# A nanobody against a NifU C-terminal domain

Our starting design was a nanobody modelled against the helical face of its target, the NIF system FeS cluster assembly NifU C-terminal domain-containing protein from Candidatus Uhrbacteria. Every structure and outcome here came from computational prediction, and none was tested in the laboratory.

Target sequence: MDARLQIEEGIAHLKPILASAGRAIDVVEVATPKAVIRLSGFCGGCACSDSYKQGLRDLIAERCPELTDISFIEV

Starting nanobody: EVQLVESGGGLVQPGGSLRLSCAASGFTISDYYMAWFRQAPGKEREFVAESSSRGVYFYGASVVGRFTMSRDDSKNTVYLQMNSLRAEDTAVYYCAAAPSGSYSGDYDYWGQGTLVTVSS

Predicted complex (target, then binder):
Amino acid sequence: MDARLQIEEGIAHLKPILASAGRAIDVVEVATPKAVIRLSGFCGGCACSDSYKQGLRDLIAERCPELTDISFIEV
Amino acid sequence: EVQLVESGGGLVQPGGSLRLSCAASGFTISDYYMAWFRQAPGKEREFVAESSSRGVYFYGASVVGRFTMSRDDSKNTVYLQMNSLRAEDTAVYYCAAAPSGSYSGDYDYWGQGTLVTVSS
């Protein structure tokens, strides 16, 4: 089971919602144990950005527990 | 017949709280993304919250920190706890469902809505 596809399935319904507000979540890299996720159009360090980071960590922990090194790029 | 029935709406003062429920029938929510949306008069429908089939939650920017979604698969029900309510939260709140494994971004099922009015 492809970890990138598991993450993509988990955020698929969010992507059009985010896009209408000028925001995006992109999976940049998945190389076990590492995942790199880019958050575009969020306020860096704001409650909304932090909430999505926590949701993505929860998603990865549930769907892809082998990915233990999760980092975010905010643009 | 598939049905989503929202309840718990009403009139509340600013700063108050309400808890909405959405009871599903005709399918089991355990294999579905469940979501809350809202629509105020004259405005486009706005995303409020989503729960994955496995209980991972995401929230809209306007409600993060104030609203908490939860699911109870044993009751086939999802909830929205709304705290620190504001006048701009006034809307009809809708429950929606989409099957897991879909990449379409579309929700298959929608409830009729429950009205929340935040007014002094």

We number sequentially along each chain, without an antibody scheme. Target residues are always identified as such, and all others belong to the nanobody.

CDR1 and CDR3 lay along the target helix carrying Glu9 and His13. CDR2 covered a second target helix, from Tyr52 to Arg63, while framework residues Phe37 and Phe47 rested on the target's Ile17. Each step made one change to the reference, meaning the best design so far, and was compared with it.

## The CDR3 loop and the CDR2 aromatic contact

We began with Gly105→Tyr in CDR3, which left the expected affinity about the same. Glycine had only grazed the target's Ala12, His13 and Pro16. The new ring settled against the target's Ala12 and Pro16, but to no evident benefit, and we kept the starting design.

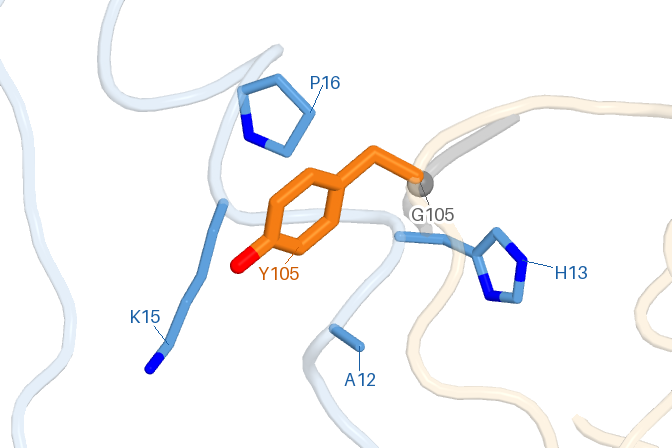
Gly105→Tyr near the target's Ala12, His13 and Pro16, with the old side chain in gray, the new one in orange and target residues in blue. Each close-up shows one of several predicted models, with close polar atoms joined by dashes; the text counts only contacts that most of the models share.

Phe58→Tyr, in CDR2, was expected to reduce affinity sharply and was dropped. Phenylalanine had nestled among the target's Leu14, Tyr52, Gly55 and Leu56. With tyrosine, the prediction could not place the nanobody reliably, so we can only suspect that a hydroxyl suited this greasy site poorly.

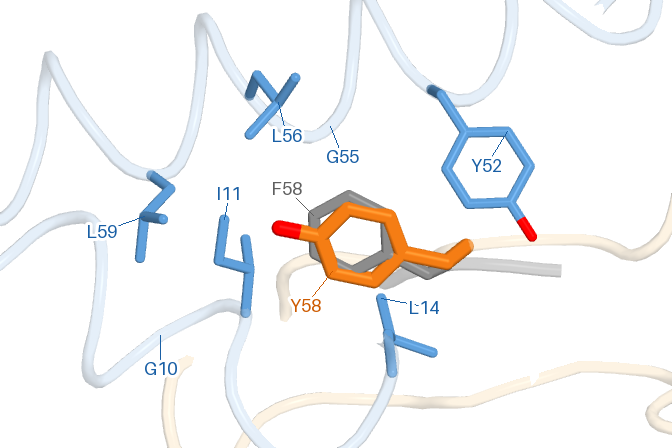
Phe58→Tyr among the target's Leu14, Tyr52, Gly55 and Leu56.

Back in CDR3, Pro99→Tyr scored below the reference. Proline had brushed the target's His13, whereas tyrosine found no lasting partner. Tyr33 also lost its side-chain hydrogen bond and packing with the target's Glu9, though it gained a bond to the target's Gly10 backbone. The rigid proline may have helped shape the loop, and it stayed.

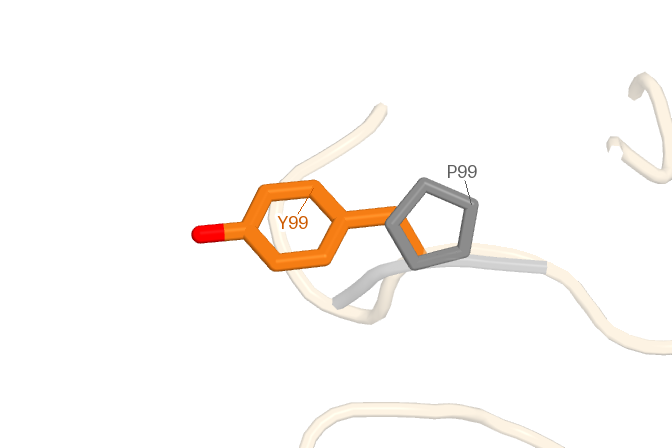
Pro99→Tyr, with no target residue close enough to be drawn.

## CDR2 and the target's Glu62, Arg63 and His13

Arg54→Leu gave what was expected to be a weaker binder. Arginine had formed a salt bridge with the target's Glu62 while sitting near the like-charged target Arg63. Leucine removed both interactions and simply leaned on that target arginine. A hydrocarbon probably offered too little to this charged patch, and we set it aside.

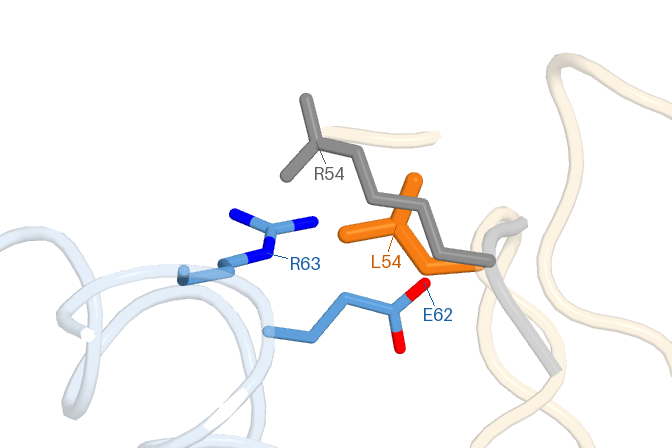
Arg54→Leu beside the target's Glu62 and Arg63.

Arg54→Glu was expected to enhance affinity greatly. Glutamate lay against both the target's Glu62 and Arg63, and the salt bridge switched from the first to the second. Turning a likely repulsion from the target's Arg63 into an attraction plausibly explained the gain. This became the reference.

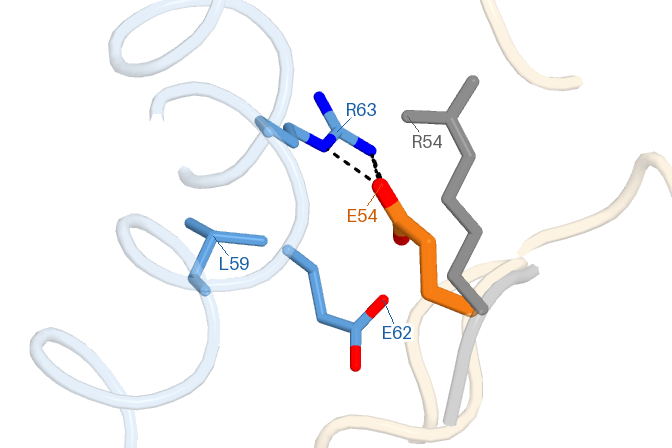
Arg54→Glu near the target's Leu59, Glu62 and Arg63.

Next, Glu50→Ser in CDR2 scored above that new reference. Glutamate had pressed on the target's hydrophobic Leu14, an awkward neighbour for a charge. The smaller serine hydrogen-bonded to the target's His13, and Phe47 gained contact with the target's Leu14 and Tyr52. These gains apparently outweighed some lost packing, including that of Ala98 and Tyr107 on the target's His13. We carried serine forward.

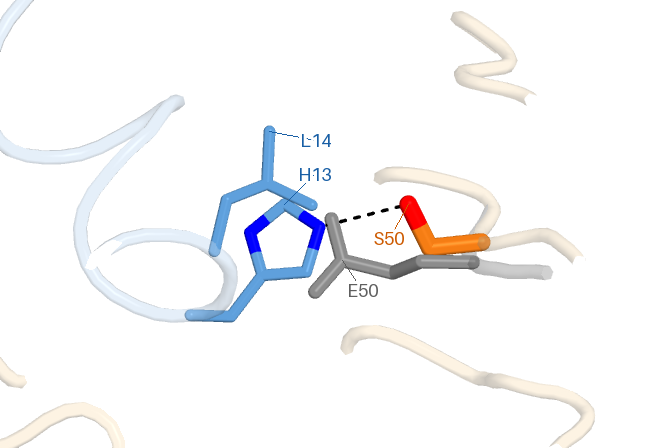
Glu50→Ser beside the target's His13 and Leu14.

With Glu54→Gln, the design was expected to be a stronger binder again. The salt bridge to the target's Arg63 became a hydrogen bond, packing on the target's Glu62 remained, and Tyr107 returned to the target's His13. A neutral amide could presumably engage the arginine without repelling the adjacent glutamate. The reference now held Ser50 and Gln54.

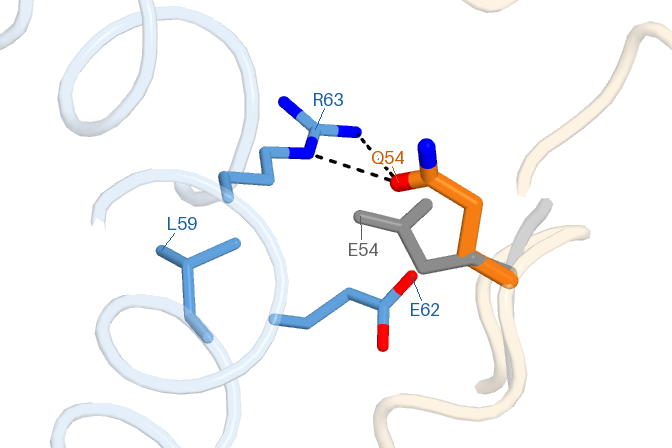
Glu54→Gln near the target's Leu59, Glu62 and Arg63.

Nearby in CDR2, Val56→Thr was expected to reduce affinity. Valine had rested on the target's Asp58, Leu59 and Glu62, and threonine kept only the first two. The shapes are similar, so replacing a methyl with a hydroxyl beside the target's leucine was the likely cost. Valine stayed.

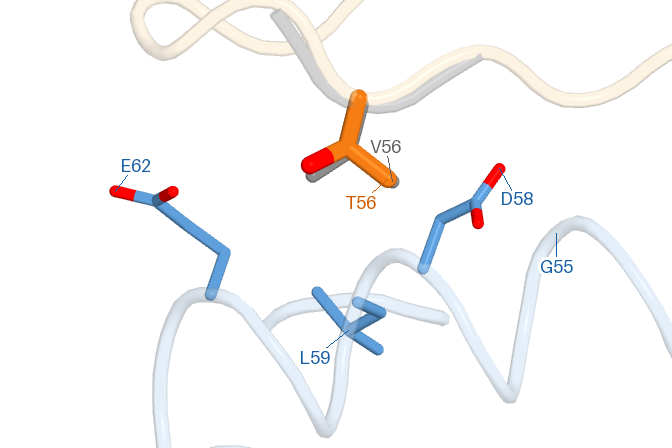
Val56→Thr against the target's Asp58, Leu59 and Glu62.

## CDR3 at the start of the target's first helix

Tyr103→Met scored level with the reference and was not adopted. Tyrosine had packed on the target's Leu5, Glu8 and Glu9 and hydrogen-bonded to that leucine's backbone. Methionine retained only the packing on the two glutamates, which suggested that the hydrogen bond was dispensable.

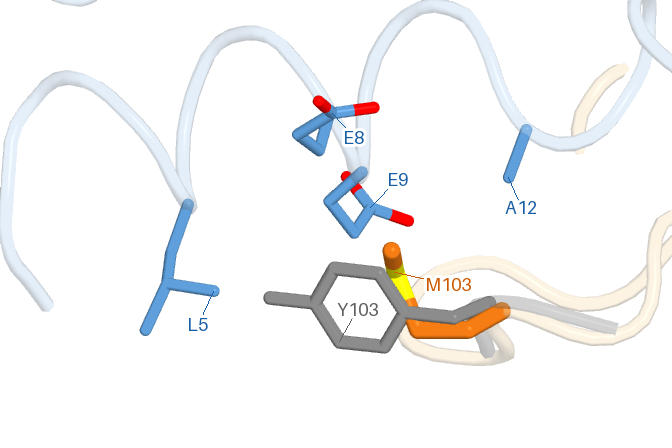
Tyr103→Met near the target's Leu5, Glu8 and Glu9.

For Tyr103→Ser, the expectation was a much weaker binder, and tyrosine remained. Serine kept none of tyrosine's contacts in any steady way. Taken with methionine, this suggested that the position needed a side chain long enough to lie across the target's Glu8 and Glu9.

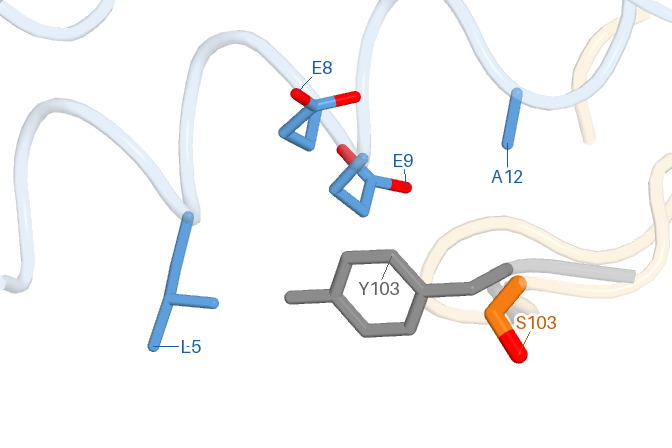
Tyr103→Ser near the target's Leu5, Glu8 and Glu9.

## The middle of CDR2

Phe58→Tyr came up again, now alongside Ser50 and Gln54, and scored far below the reference. This time there was a pose to inspect. The ring still met the target's Leu14, Tyr52 and Gly55 but lost the target's Leu56, while Tyr33 lost its hydrogen bond to the target's Arg63. The hydroxyl may have kept the ring from seating fully, and we retained phenylalanine.

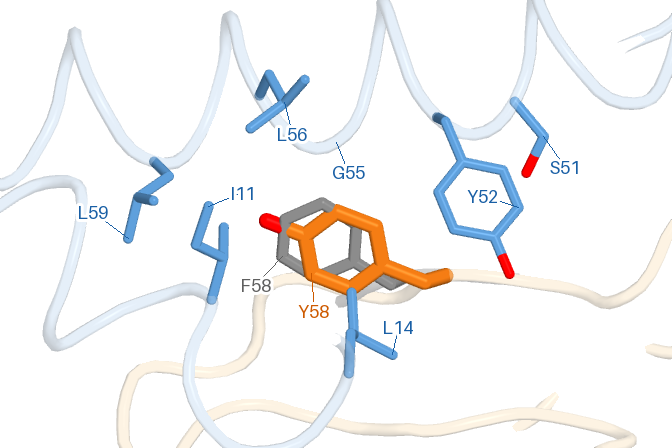
Phe58→Tyr near the target's Leu14, Tyr52, Gly55 and Leu56.

Next door, Tyr57→Phe made no appreciable difference to the expected affinity. Either residue only skimmed the target's Gly55, so this hydroxyl seemed to play little part at the interface. The reference stood.

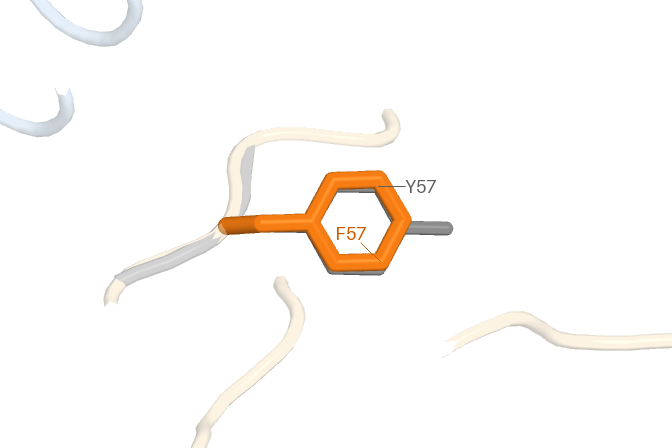
Tyr57→Phe, with no target residue near enough to be shown.

## Backbone contacts and small residues

A large drop in affinity was expected from Gly101→Tyr in CDR3, so it was discarded. Glycine's backbone had hydrogen-bonded to the target's Glu9, which tyrosine scarcely reached. Tyr33 lost its hold on the same glutamate. The loop probably needed glycine's small size or flexibility to approach so closely.

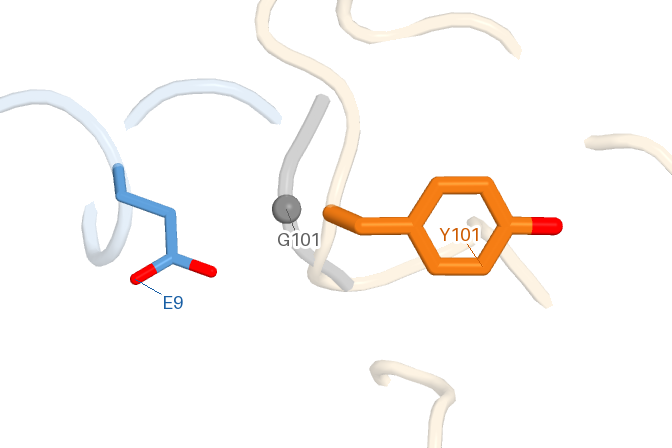
Gly101→Tyr beside the target's Glu9.

Tyr59→Glu in CDR2 also scored far below the reference and was dropped. Its backbone hydrogen bond moved from the target's Ser51 to the target's Tyr52. Farther away, Tyr33 lost the target's Arg63 and Tyr107 lost the target's His13. That hinted at a shifted pose, though the local contacts did not explain so large a penalty.

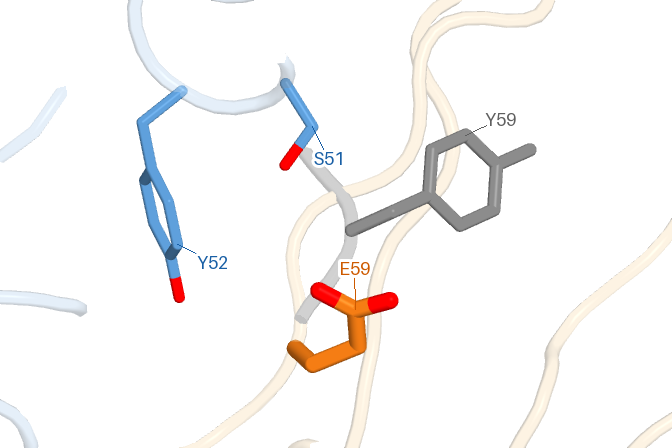
Tyr59→Glu beside the target's Ser51 and Tyr52.

Ala98→Leu, at the base of CDR3, was expected to be a far weaker binder. Leucine packed against the target's His13, which alanine had only brushed. However, Tyr103 lost its bond to the target's Leu5 and its packing on the target's Glu8, and Tyr33 let go of the target's Arg63. The added bulk may have displaced its neighbours, and alanine stayed.

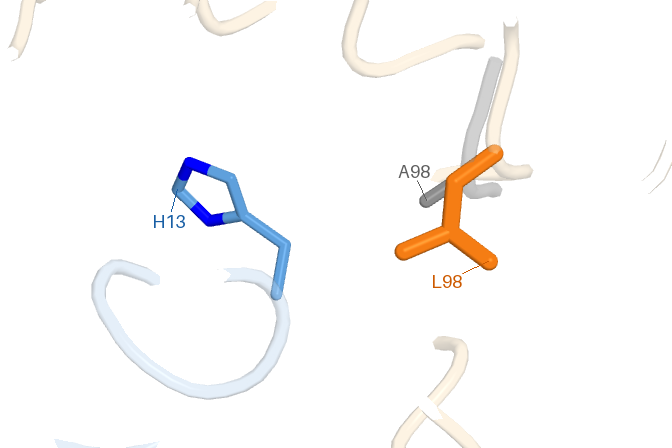
Ala98→Leu beside the target's His13.

Gly105→Asn was expected to reduce affinity severely and was not kept. Glycine's faint contacts with the target's Ala12, His13 and Pro16 gave way to no stable contact at all. Since tyrosine had been tolerated here in the starting design, size alone was an unlikely cause, and the contacts left the result unexplained.

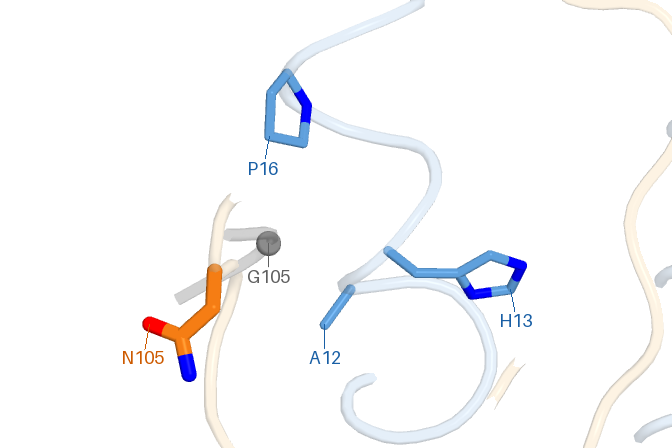
Gly105→Asn near the target's Ala12, His13 and Pro16.

## Aromatic residues between the two helices

In CDR1, Tyr33→Asp scored far below the reference. Tyrosine had linked both target helices, hydrogen-bonding to the target's Glu9 and Arg63 and packing on its Glu9 and His13. Aspartate merely grazed the histidine, and contacts made by Phe47, Val56 and Tyr59 were lost too. It was probably too short, and its charge ill suited to the target's Glu9. We kept tyrosine.

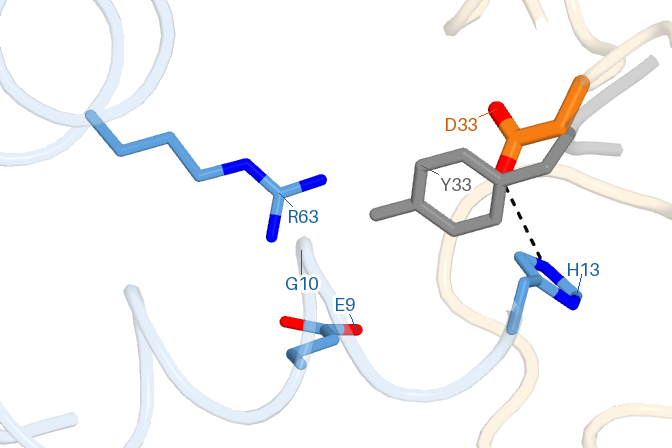
Tyr33→Asp near the target's Glu9, His13 and Arg63.

Phe58→Pro was expected to give a much weaker binder and was rejected. Proline still touched the target's Leu14 and Tyr52 but no longer reached its Gly55 and Leu56. Both replacements tried here thus lost that leucine where a pose was available, suggesting that phenylalanine's size and nonpolar ring fitted the site closely.

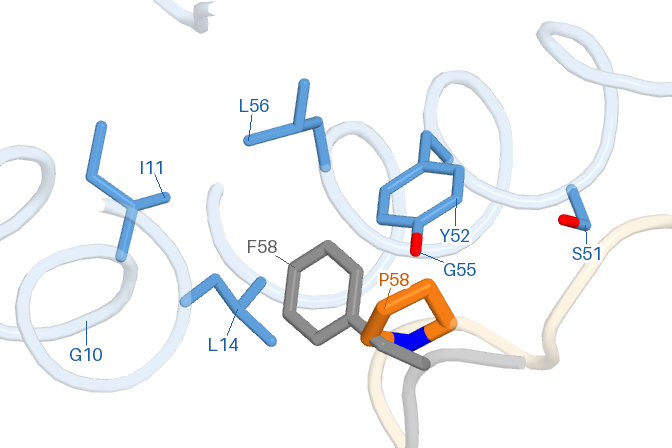
Phe58→Pro among the target's Leu14, Tyr52, Gly55 and Leu56.

## The complete interface

The best design carried two changes from the start, Glu50→Ser and Arg54→Gln, the latter reached through glutamate. It was expected to be a far stronger binder than the starting nanobody, and its interface was predicted with confidence.

Final nanobody: EVQLVESGGGLVQPGGSLRLSCAASGFTISDYYMAWFRQAPGKEREFVASSSSQGVYFYGASVVGRFTMSRDDSKNTVYLQMNSLRAEDTAVYYCAAAPSGSYSGDYDYWGQGTLVTVSS

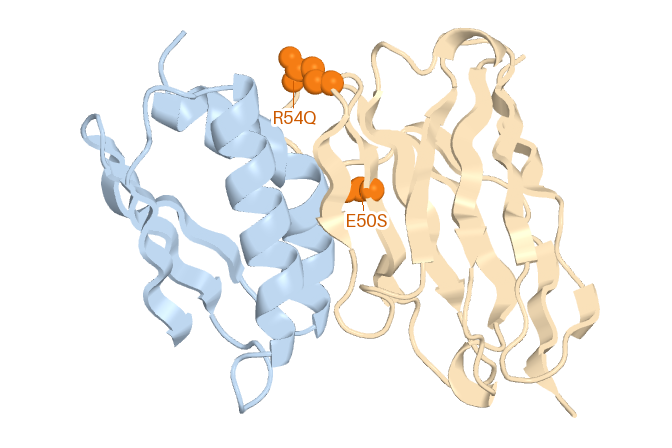
The whole final complex, with the target in pale blue, the nanobody in pale orange and the changed side chains, Ser50 and Gln54, as orange spheres.

So what does this target want? The predictions favored a nonpolar centre, with Phe58 against the target's Leu14, Tyr52, Gly55 and Leu56, and Val56 on the target's Leu59. Phe37 and Phe47 covered the target's Ile17, though neither was varied. Tyr33 tied the two helices together, and position 103 did best with a long side chain, tyrosine or methionine, across the target's Glu8 and Glu9.

Around that centre, the predictions favored neutral hydrogen-bonding residues: a small serine at 50 for the target's His13, and glutamine at 54 for the target's Arg63. They argued against arginine or leucine at 54, an added hydroxyl at 56 or 58, and shortening 33, 58 or 103. They also favored keeping Tyr59, avoiding asparagine at 105, and leaving Ala98, Pro99 and Gly101 compact, since larger residues there cost contacts elsewhere.